# Designing a Minibinder Against an SRPBCC Domain-Containing Protein

The target is an SRPBCC domain-containing protein from *Arsenicicoccus dermatophilus*.

Target sequence: MPLVETGPVPGGVRIGWVLTADRHRVWEHLVRAETLPQWLGRLVSGSLDPGAELVIEHEPGHPCRSRVLDHSPAEFLHLTWQLPGEPVSQLDLSLEDRADRCLLVLRHEDLGDLAASYLPGWITHLSYFESSLTGAPLRGEHFWLLYATFQELTAC

Starting binder sequence: MALSKEELLEKLEEIIEDVDNDNYGGKLYFINLKIELEKFILKEPDNDKYLEAGEKIINTVAFLGNGEMNEEQKEKFKKAVKELIEIVKSDQ

In silico complex, binder last:
């Protein structure tokens, strides 16, 4: 059972997800531009280097603009997050050892009322991340089907 | 790695036992159930019957709040899980 915690927090989302890989393998897959399209989107400009600005296109015509605020390989990645029409928010991904596994903790803060829609979105993206990490990526056409189901399960 | 049909059947029987023993911890348990089911369902060609069966299971638990089931809810959930088990067995 990969999901060990999930829920809205005030103005944001927190998810804990146990992955069957060590934190170094998880990190490499997390920041690798070549695998980003399998779980998050296409890196269209910039990089995930410390202090860099970047744009990840989650779907055609919907660029997410980010700046890397903090970066420590195999430990954490902290960046700003802004889709068109949304306020700037902050995403933190941290990795912790769990024996031969890795706990990924996702925190997405400053979402305001968007937190309710982002929660099922991140569960869906992390499902894609897990499958991508194992070498069996889910087909992108299923994204909104999974989102709808997780939205239903996470509704208050 | 996607689940095999045999692994899915073992998982589904485990879920029935967990519910029978009140060993399900609430909301997280059923979200994790969906995560595991979707890995199997989405790899199958012609997956409409699996999708329908999976939605019946989710509909029995979608609004549980803290995930506590009464006996009627347990029976509806288990019946839906057993329907999926029968679909999986019929495809073997």
């Amino acid at each position: 059972m990969p999901l060990v915690e999930t829920g809205p927090v005030p103005g944001g989302v927190r998810i804990g997800w146990v992955l069957t890989a060590d934190r170094h393998r998880v990190w490499e897959h997390l920041v690798r531009a070549e695998t980003l399209p399998q779980w998050l989107g296409r890196l269209v400009s910039g990089s995930l280097d410390p202090g860099a600005e970047l744009v990840i296109e989650h779907e055609p015509g919907h660029p997410c603009r980010s700046r890397v605020l903090d970066h420590s390989p195999a430990e954490f990645l902290h960046l700003t997050w802004q889709l068109p029409g949304e306020p700037v928010s902050q995403l933190d991904l941290s990795l912790e050892d769990r024996a031969d596994r890795c706990l990924l903790v996702l925190r997405h803060e400053d979402l305001g009322d968007l937190a309710a829609s982002y929660l099922p979105g991140w569960i869906t993206h992390l499902s894609y991340f897990e499958s991508s990490l194992t070498g069996a990526p889910l087909r992108g056409e299923h994204f909104w089907l999974l989102y709808a189901t997780f939205q239903e399960l996470t509704a208050c | 790695m996607a689940l095999s049909k045999e692994e899915l059947l073992e998982k589904l029987e485990e879920i029935i036992e967990d519910v029978d023993n009140d060993n399900y911890g609430g909301k997280l348990y059923f979200i994790n159930l969906k995560i595991e089911l979707e890995k199997f369902i989405l790899k199958e060609p012609d997956n409409d019957k699996y999708l329908e069966a999976g939605e019946k299971i989710i509909n029995t638990v979608a609004f549980l709040g803290n995930g506590e089931m009464n006996e009627e809810q347990k029976e509806k959930f288990k019946k839906a899980v057993k329907e999926l088990i029968e679909i999986v067995k019929s495809d073997q």

Every structure and every outcome below is computed, read from predicted models and scored at the interface, not measured in a laboratory.

## The middle and far end of helix 2

Does the binder gain or lose affinity for the target with alanine in place of Lys34, compared with the starting design, the first parent?

It is predicted to gain affinity, so this version becomes the parent. Residue 34 sits mid-helix. The lysine packs on the target's Thr149, Phe150 and Leu153, while the alanine only grazes them. A long, charged chain is probably a poor match for the nonpolar Phe150 and Leu153, so losing those contacts may cost little.

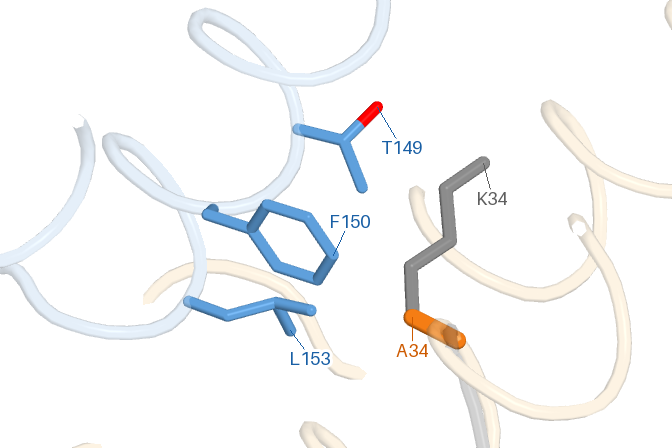
Alanine in place of Lys34, near target residues Thr149, Phe150 and Leu153; the old side chain is gray, the new one orange and the target's residues blue. Dashes in these pictures mark polar contacts in a single prediction; the text goes by what most predictions agree on, which may be fewer bonds.

How do aspartate in place of Glu38 and threonine in place of Val61, made together, change the binder's engagement with the target?

They are predicted to weaken it, and the parent stays. In the parent, Glu38 hydrogen-bonds to the target's Ser127 and packs on Leu146 and Phe150; Asp38 keeps only Leu146. Aspartate is shorter but still charged, so it may keep the cost of a charge beside Leu146 without the hydrogen bond. On helix 3, residue 61 lightly touches the target's Leu153 before and after. The pair is not separated.

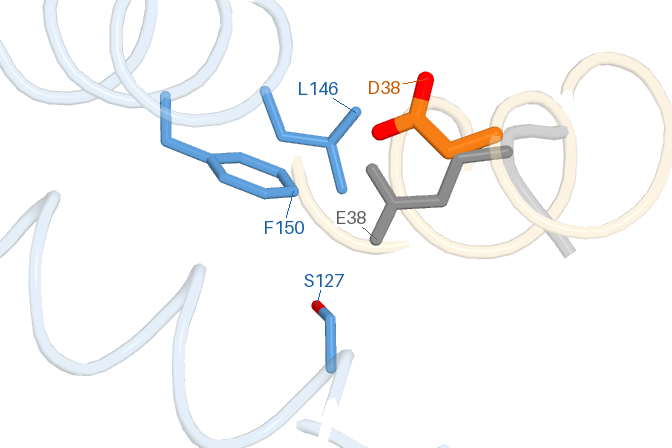
Aspartate in place of Glu38, near target residues Ser127, Leu146 and Phe150.

Would arginine in place of Glu36 plus methionine in place of Leu42 be a gain or a loss for binding?

A loss, by prediction, so the parent is kept. Glu36 only brushes the target's Pro2, and Arg36 has no steady contact at all. Met42 packs on the same target residues as Leu42 does: Leu138, His142 and Leu146. These contacts do not explain the drop, nor do they show which replacement is responsible.

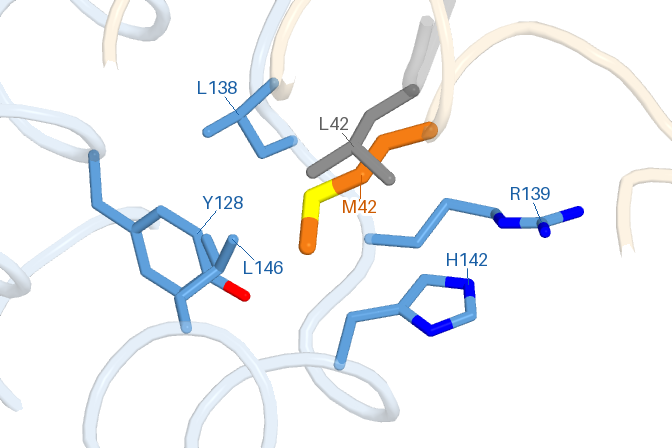
Methionine in place of Leu42, near target residues Leu138, His142 and Leu146.

Does arginine in place of Lys43 help or harm the binder?

Neither, really: predicted binding is about the same, and the parent is unchanged. Lys43, near the end of helix 2, has no steady contact with the target, and Arg43 adds only a light touch on the target's Ala136. The positive charge is kept, which probably makes this a mild swap.

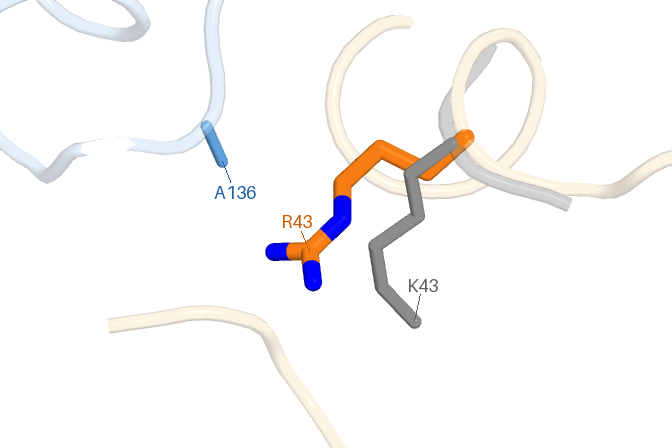
Arginine in place of Lys43, near target residue Ala136.

## The front of helix 2 and the target's first strand

Does the binder gain or lose affinity when leucine takes the place of Lys27 and phenylalanine the place of Asn32?

It is predicted to lose a great deal of affinity, and the parent stays. In the parent, the side chains of Lys27 and Asn32 hydrogen-bond to the target's backbone, at Ala155 and Leu3 respectively, and Asn32 also packs on Met1 and Leu3. Leucine and phenylalanine side chains cannot form such bonds, a likely part of the loss. The new model is too uncertain for its contacts to be read, and the two replacements cannot be told apart.

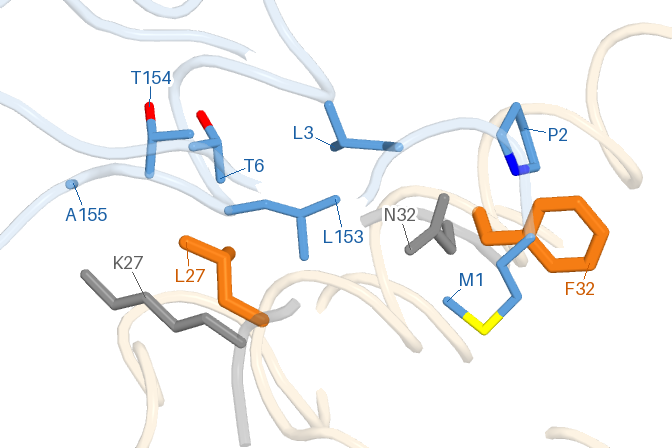
Phenylalanine in place of Asn32 and leucine in place of Lys27, near target residues Met1, Leu3 and Ala155.

How do arginine in place of Leu28 and glutamate in place of Asn32 change engagement?

Together they are predicted to weaken it, so the parent is retained. Leu28 packs on the target's Leu3 and Val4. Arg28 gives up Leu3, reaches Thr6 and hydrogen-bonds to the backbone of Val4. Glu32 still packs on Met1 and Leu3 but loses asparagine's hydrogen bond to the backbone of Leu3. The loss of that bond may matter, though the arginine could equally be at fault.

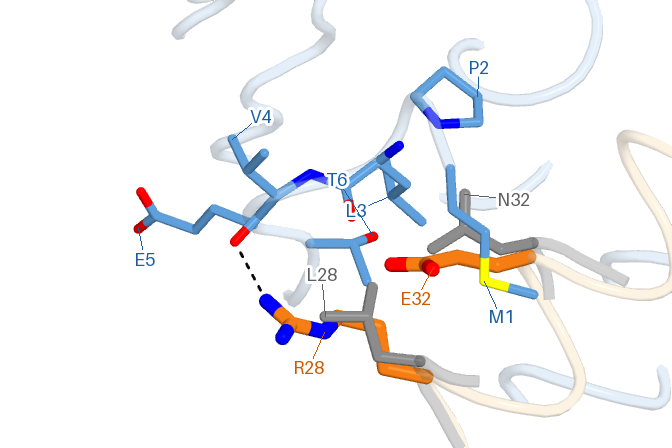
Arginine in place of Leu28 and glutamate in place of Asn32, near target residues Met1, Leu3, Val4 and Thr6.

Would methionine in place of Ile31, with leucine in place of Ile35, be a gain or a loss?

Neither one: the predicted result is about level, and the parent stands. Met31 keeps the target's Leu3, Ile123 and Leu153, giving up Phe150 while picking up Thr6 and Thr154. Leu35 keeps Leu3, Trp17 and Phe150 but drops Pro2. All four side chains are nonpolar, which probably explains why the surface tolerates the exchange.

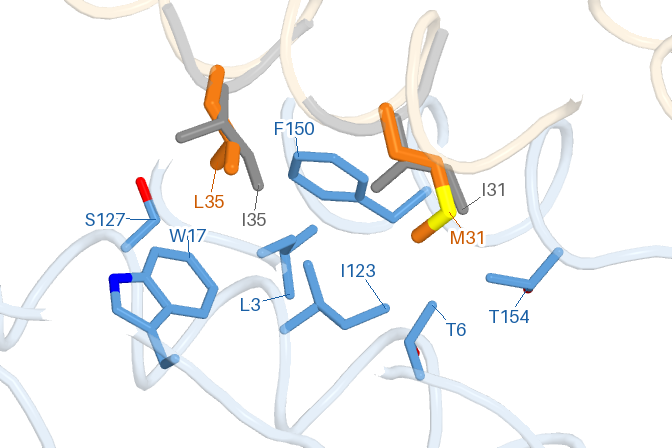
Methionine in place of Ile31 and leucine in place of Ile35, near target residues Leu3, Trp17, Ile123 and Phe150.

Does phenylalanine in place of Ile31 help or harm?

It harms predicted binding badly, and the parent is kept. Phe31 holds every target contact of Ile31 (Leu3, Ile123, Phe150 and Leu153) and adds Thr6 and Thr154. Elsewhere, Lys27 loses its hydrogen bond to the backbone of the target's Ala155. The bulky, rigid ring may be too large for this spot; more contacts do not make a better fit.

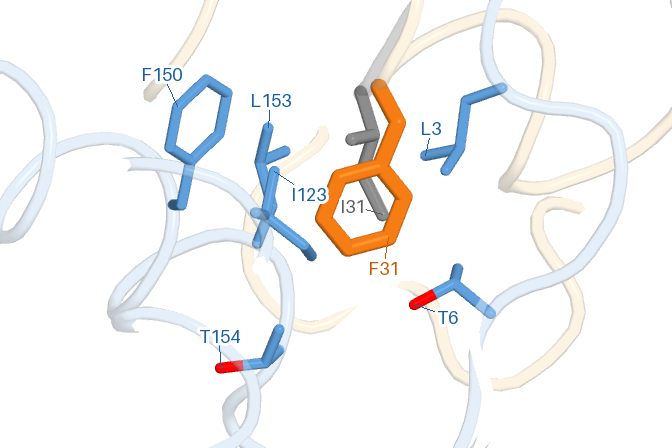
Phenylalanine in place of Ile31, near target residues Leu3, Ile123, Phe150 and Leu153.

## Along helix 2

Does the binder gain or lose affinity with alanine in place of Glu38 and arginine in place of Lys43 together?

It is predicted to gain affinity, and this pair becomes the new parent. Ala38 keeps packing on the target's Leu146 but gives up Glu38's hydrogen bond to Ser127 and its contact with Phe150. Arg43 now hydrogen-bonds to Ser131 and to the backbone of Ala136, and packs on Ala136 and Leu138. Those new bonds are a plausible source of the gain. The arginine alone, in an earlier round, is neutral, and the alanine is not tried alone, so credit stays shared.

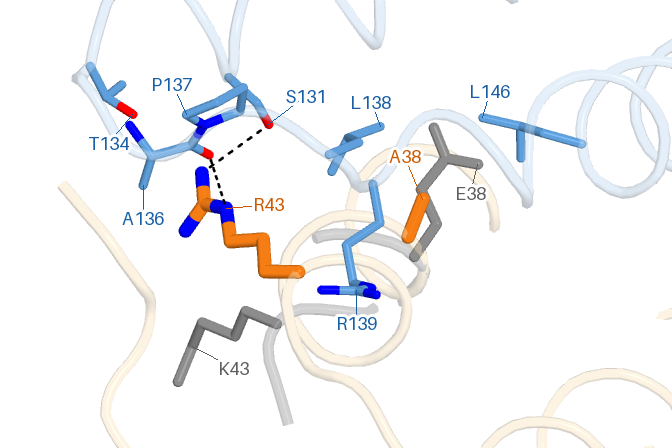
Arginine in place of Lys43 and alanine in place of Glu38, near target residues Ser131, Ala136, Leu138 and Leu146.

How does isoleucine in place of Leu28 change engagement?

It is predicted to leave engagement about unchanged, so the parent remains. Ile28 packs on the target's Leu3 and Val4 as leucine does, and also reaches Glu5 and Thr6. The two side chains are equal in size and both nonpolar, which fits the level result.

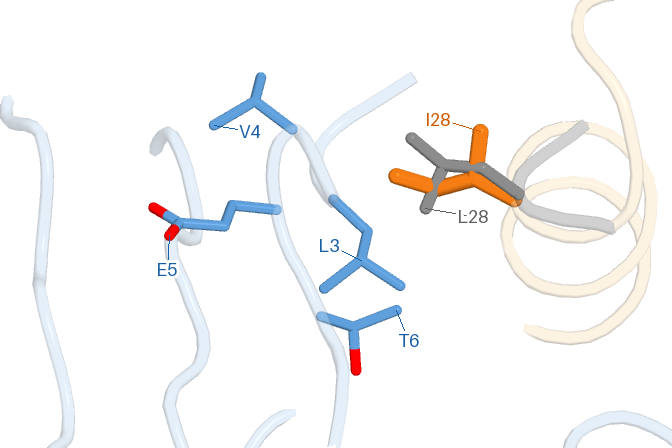
Isoleucine in place of Leu28, near target residues Leu3, Val4, Glu5 and Thr6.

Would methionine in place of Ala34 be a gain or a loss?

A loss, according to the prediction, and the parent holds. Ala34 packs on the target's Phe150; Met34 does too, and adds Thr149. The binder's Asp46 also gains a salt bridge with the target's Arg139, but Arg43 loses Leu138 and Ile58 loses Leu153. A longer side chain may simply crowd this position, even without a charge.

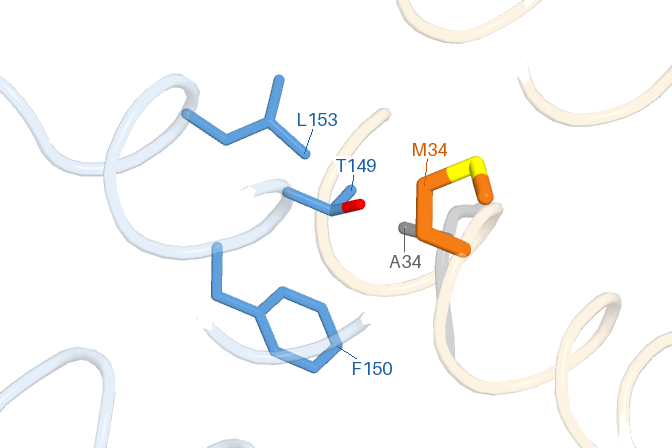
Methionine in place of Ala34, near target residues Thr149, Phe150 and Leu153.

Do proline in place of Leu42 and serine in place of Arg43 help or harm?

They harm predicted binding, and the parent stays. Leu42 packs on the target's Leu138, His142 and Leu146 and shares a backbone hydrogen bond with Arg139; Pro42 merely grazes Arg139. Ser43 also only grazes Arg139, losing arginine's bonds to Ser131 and the backbone of Ala136. Proline tends to disrupt helices, so it may disturb more than its own contacts, but the pair is not separated.

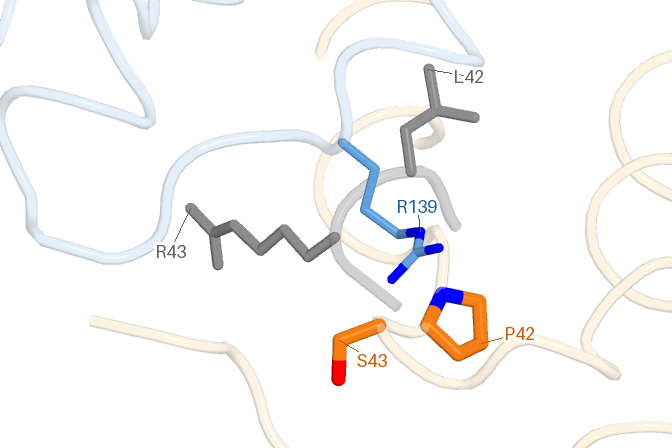
Serine in place of Arg43 and proline in place of Leu42, near target residue Arg139, with the old binder laid onto the new pose.

## Helix 3, the loops and their neighbors

Does the binder gain or lose affinity with arginine in place of Leu51 and aspartate in place of Glu55?

It is predicted to lose affinity, leaving the parent in place. Both positions are on helix 3, at the interface's edge. Arg51 touches the target's His142 and Leu145 as lightly as Leu51 does, while Asp55 loses a faint touch on Leu145. Putting a charge where a nonpolar side chain sits may be unfavorable, but the contacts alone hardly explain the loss.

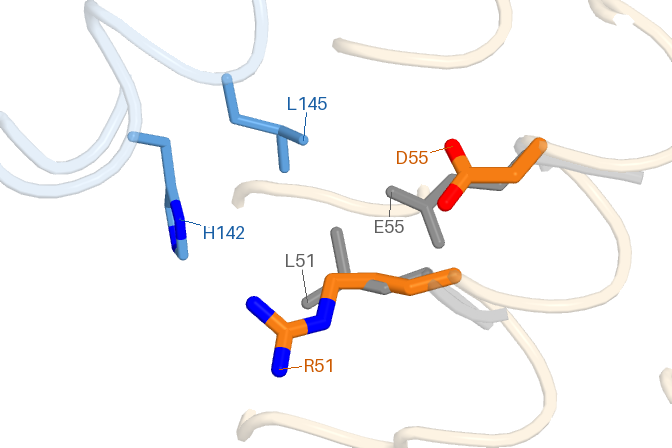
Arginine in place of Leu51 and aspartate in place of Glu55, near target residues His142 and Leu145.

How do glutamine in place of the binder's Met1 and methionine in place of Ile35 change engagement?

They are predicted to weaken it severely, so the parent is kept. Gln1 packs on the target's Thr134, which Met1 barely reaches. Met35 keeps Trp17 and Phe150 but loses Pro2 and Leu3. Leu42's backbone hydrogen bond with Arg139 also disappears. Methionine's longer, more flexible chain may suit position 35 poorly, though the pairing leaves this open.

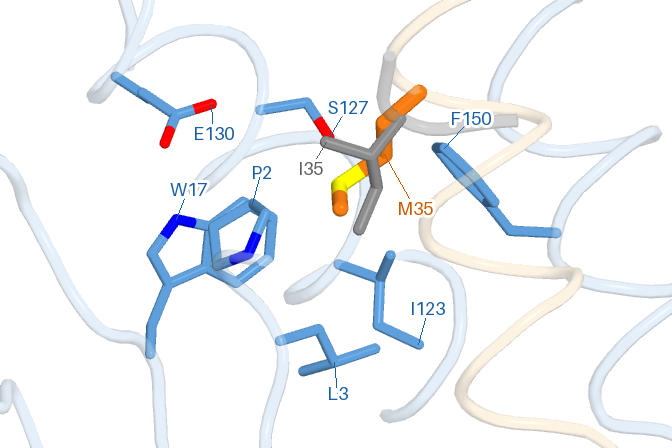
Methionine in place of Ile35, near target residues Pro2, Leu3, Trp17 and Phe150.

Would serine in place of Leu51 be a gain or a loss?

A large loss, the prediction says, and the parent stays. Leu51's light touches on the target's His142 and Leu145 give way to an equally light one on Arg139. Farther off, Leu28 loses Val4, Ile31 loses Ile123 and Arg43 loses Leu138. So small a direct contact cannot account for the size of the drop; the leucine's nonpolar bulk may matter more within the binder itself.

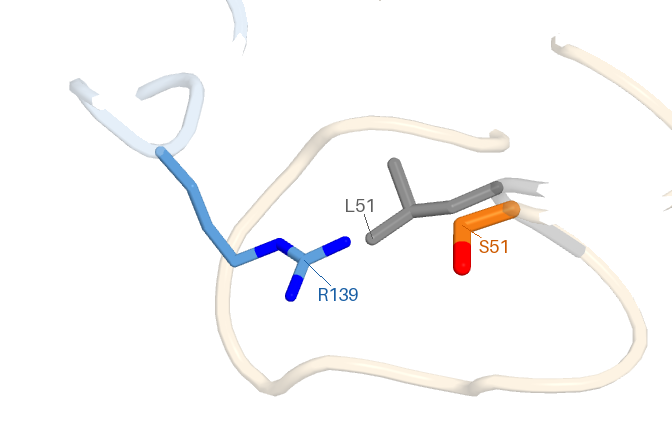
Serine in place of Leu51, near target residue Arg139, with the old binder laid onto the new pose.

Do valine in place of Ile35 and asparagine in place of Glu36 help or harm?

Neither, really: predicted binding is about the same, and the parent is unchanged. Val35 keeps the target's Trp17 and Phe150 but loses Pro2 and Leu3. Asn36 removes a negative charge that sits close to the target's Glu130. Relief of that repulsion may offset the smaller side chain at 35, but the contacts cannot confirm it.

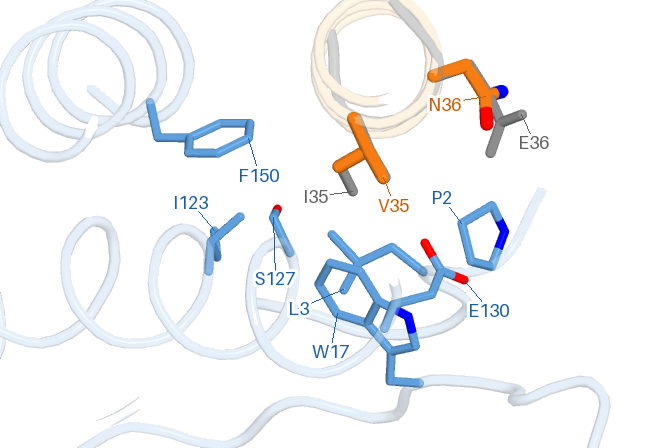
Valine in place of Ile35 and asparagine in place of Glu36, near target residues Pro2, Leu3, Trp17, Glu130 and Phe150.

Does the binder gain or lose affinity with phenylalanine in place of Leu8 and aspartate in place of Asn66?

It is predicted to gain affinity, and this version becomes the parent. Neither residue, on helix 1 or in the loop after helix 3, steadily touches the target before or after. Changes appear elsewhere: Asn47 hydrogen-bonds to the target's His142, Ala62 packs on Glu152, and Glu36 no longer sits close to Glu130. Any effect must be indirect, and the contacts do not show how it arises or which replacement brings it.

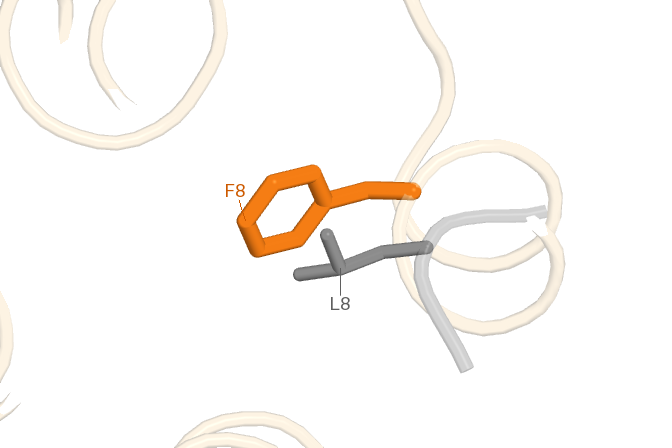
Phenylalanine in place of Leu8, with no target residue close enough to be drawn.

How do aspartate in place of Glu36 and valine in place of Asn47 change engagement?

They are predicted to weaken it, and the parent stands. Asp36 loses Glu36's light touches on the target's Met1 and Pro2. Val47 packs on His142 but, with a nonpolar side chain, cannot replace asparagine's hydrogen bond there. That is a plausible cause, though the two replacements are not separated.

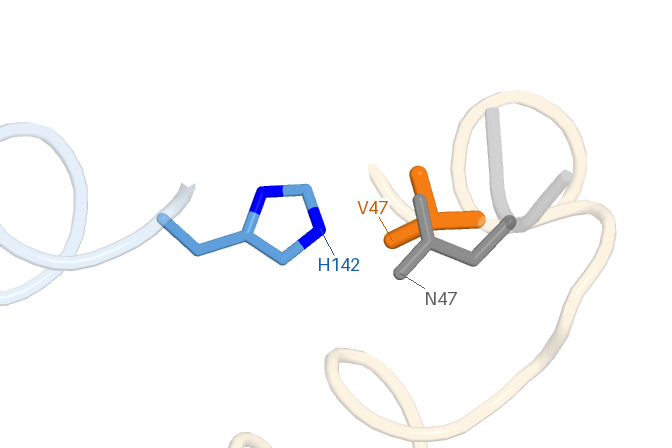
Valine in place of Asn47, near target residue His142.

The best design overall is therefore the parent from the Leu8 and Asn66 round. It carries alanine at 34 and 38, arginine at 43, phenylalanine at 8 and aspartate at 66, and is predicted to bind far better than the start.

Final binder sequence: MALSKEEFLEKLEEIIEDVDNDNYGGKLYFINLAIELAKFILREPDNDKYLEAGEKIINTVAFLGDGEMNEEQKEKFKKAVKELIEIVKSDQ

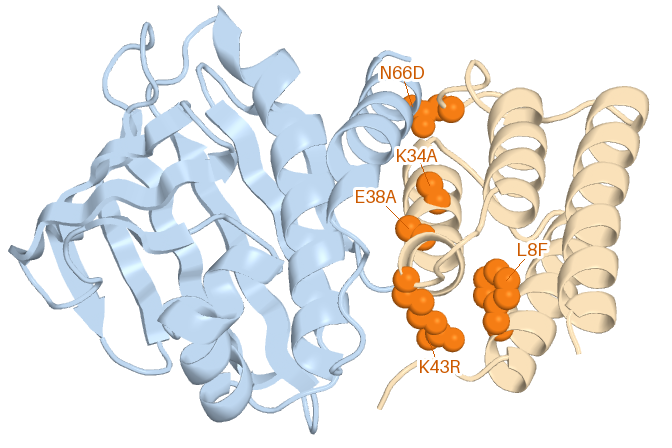
The whole final complex, with the target pale blue, the binder pale orange and the side chains that differ from the start shown as orange spheres.

## What this target wants from a binder

The predictions favor a helix whose nonpolar side chains cover the target's first residues and the greasy patch around Trp17, Ile123, Phe150 and Leu153. Positions 28, 31 and 35 carry that work. Leucine and isoleucine are level at 28; 31 and 35 accept modest nonpolar swaps, but phenylalanine at 31 is heavily disfavored. Leu42 covers Leu138, His142 and Leu146, and both rounds that replace it do worse, each alongside a second replacement.

Position 34 favors a small side chain: alanine outranks both lysine and methionine. Alanine at 38 and arginine at 43 do well as a pair. Polar Lys27 and Asn32 reach the target's backbone, and every round that replaces them loses, though never one at a time. Lys39 forms a salt bridge with the target's Glu130 and is untested, but a positive charge there makes sense.

What to avoid, as far as the predictions go, is extra bulk at 31 or 34 and the loss of leucine at 51, where both replacements do worse. Contact counting is also a weak guide: some replacements gain contacts and lose predicted affinity, while others do the reverse.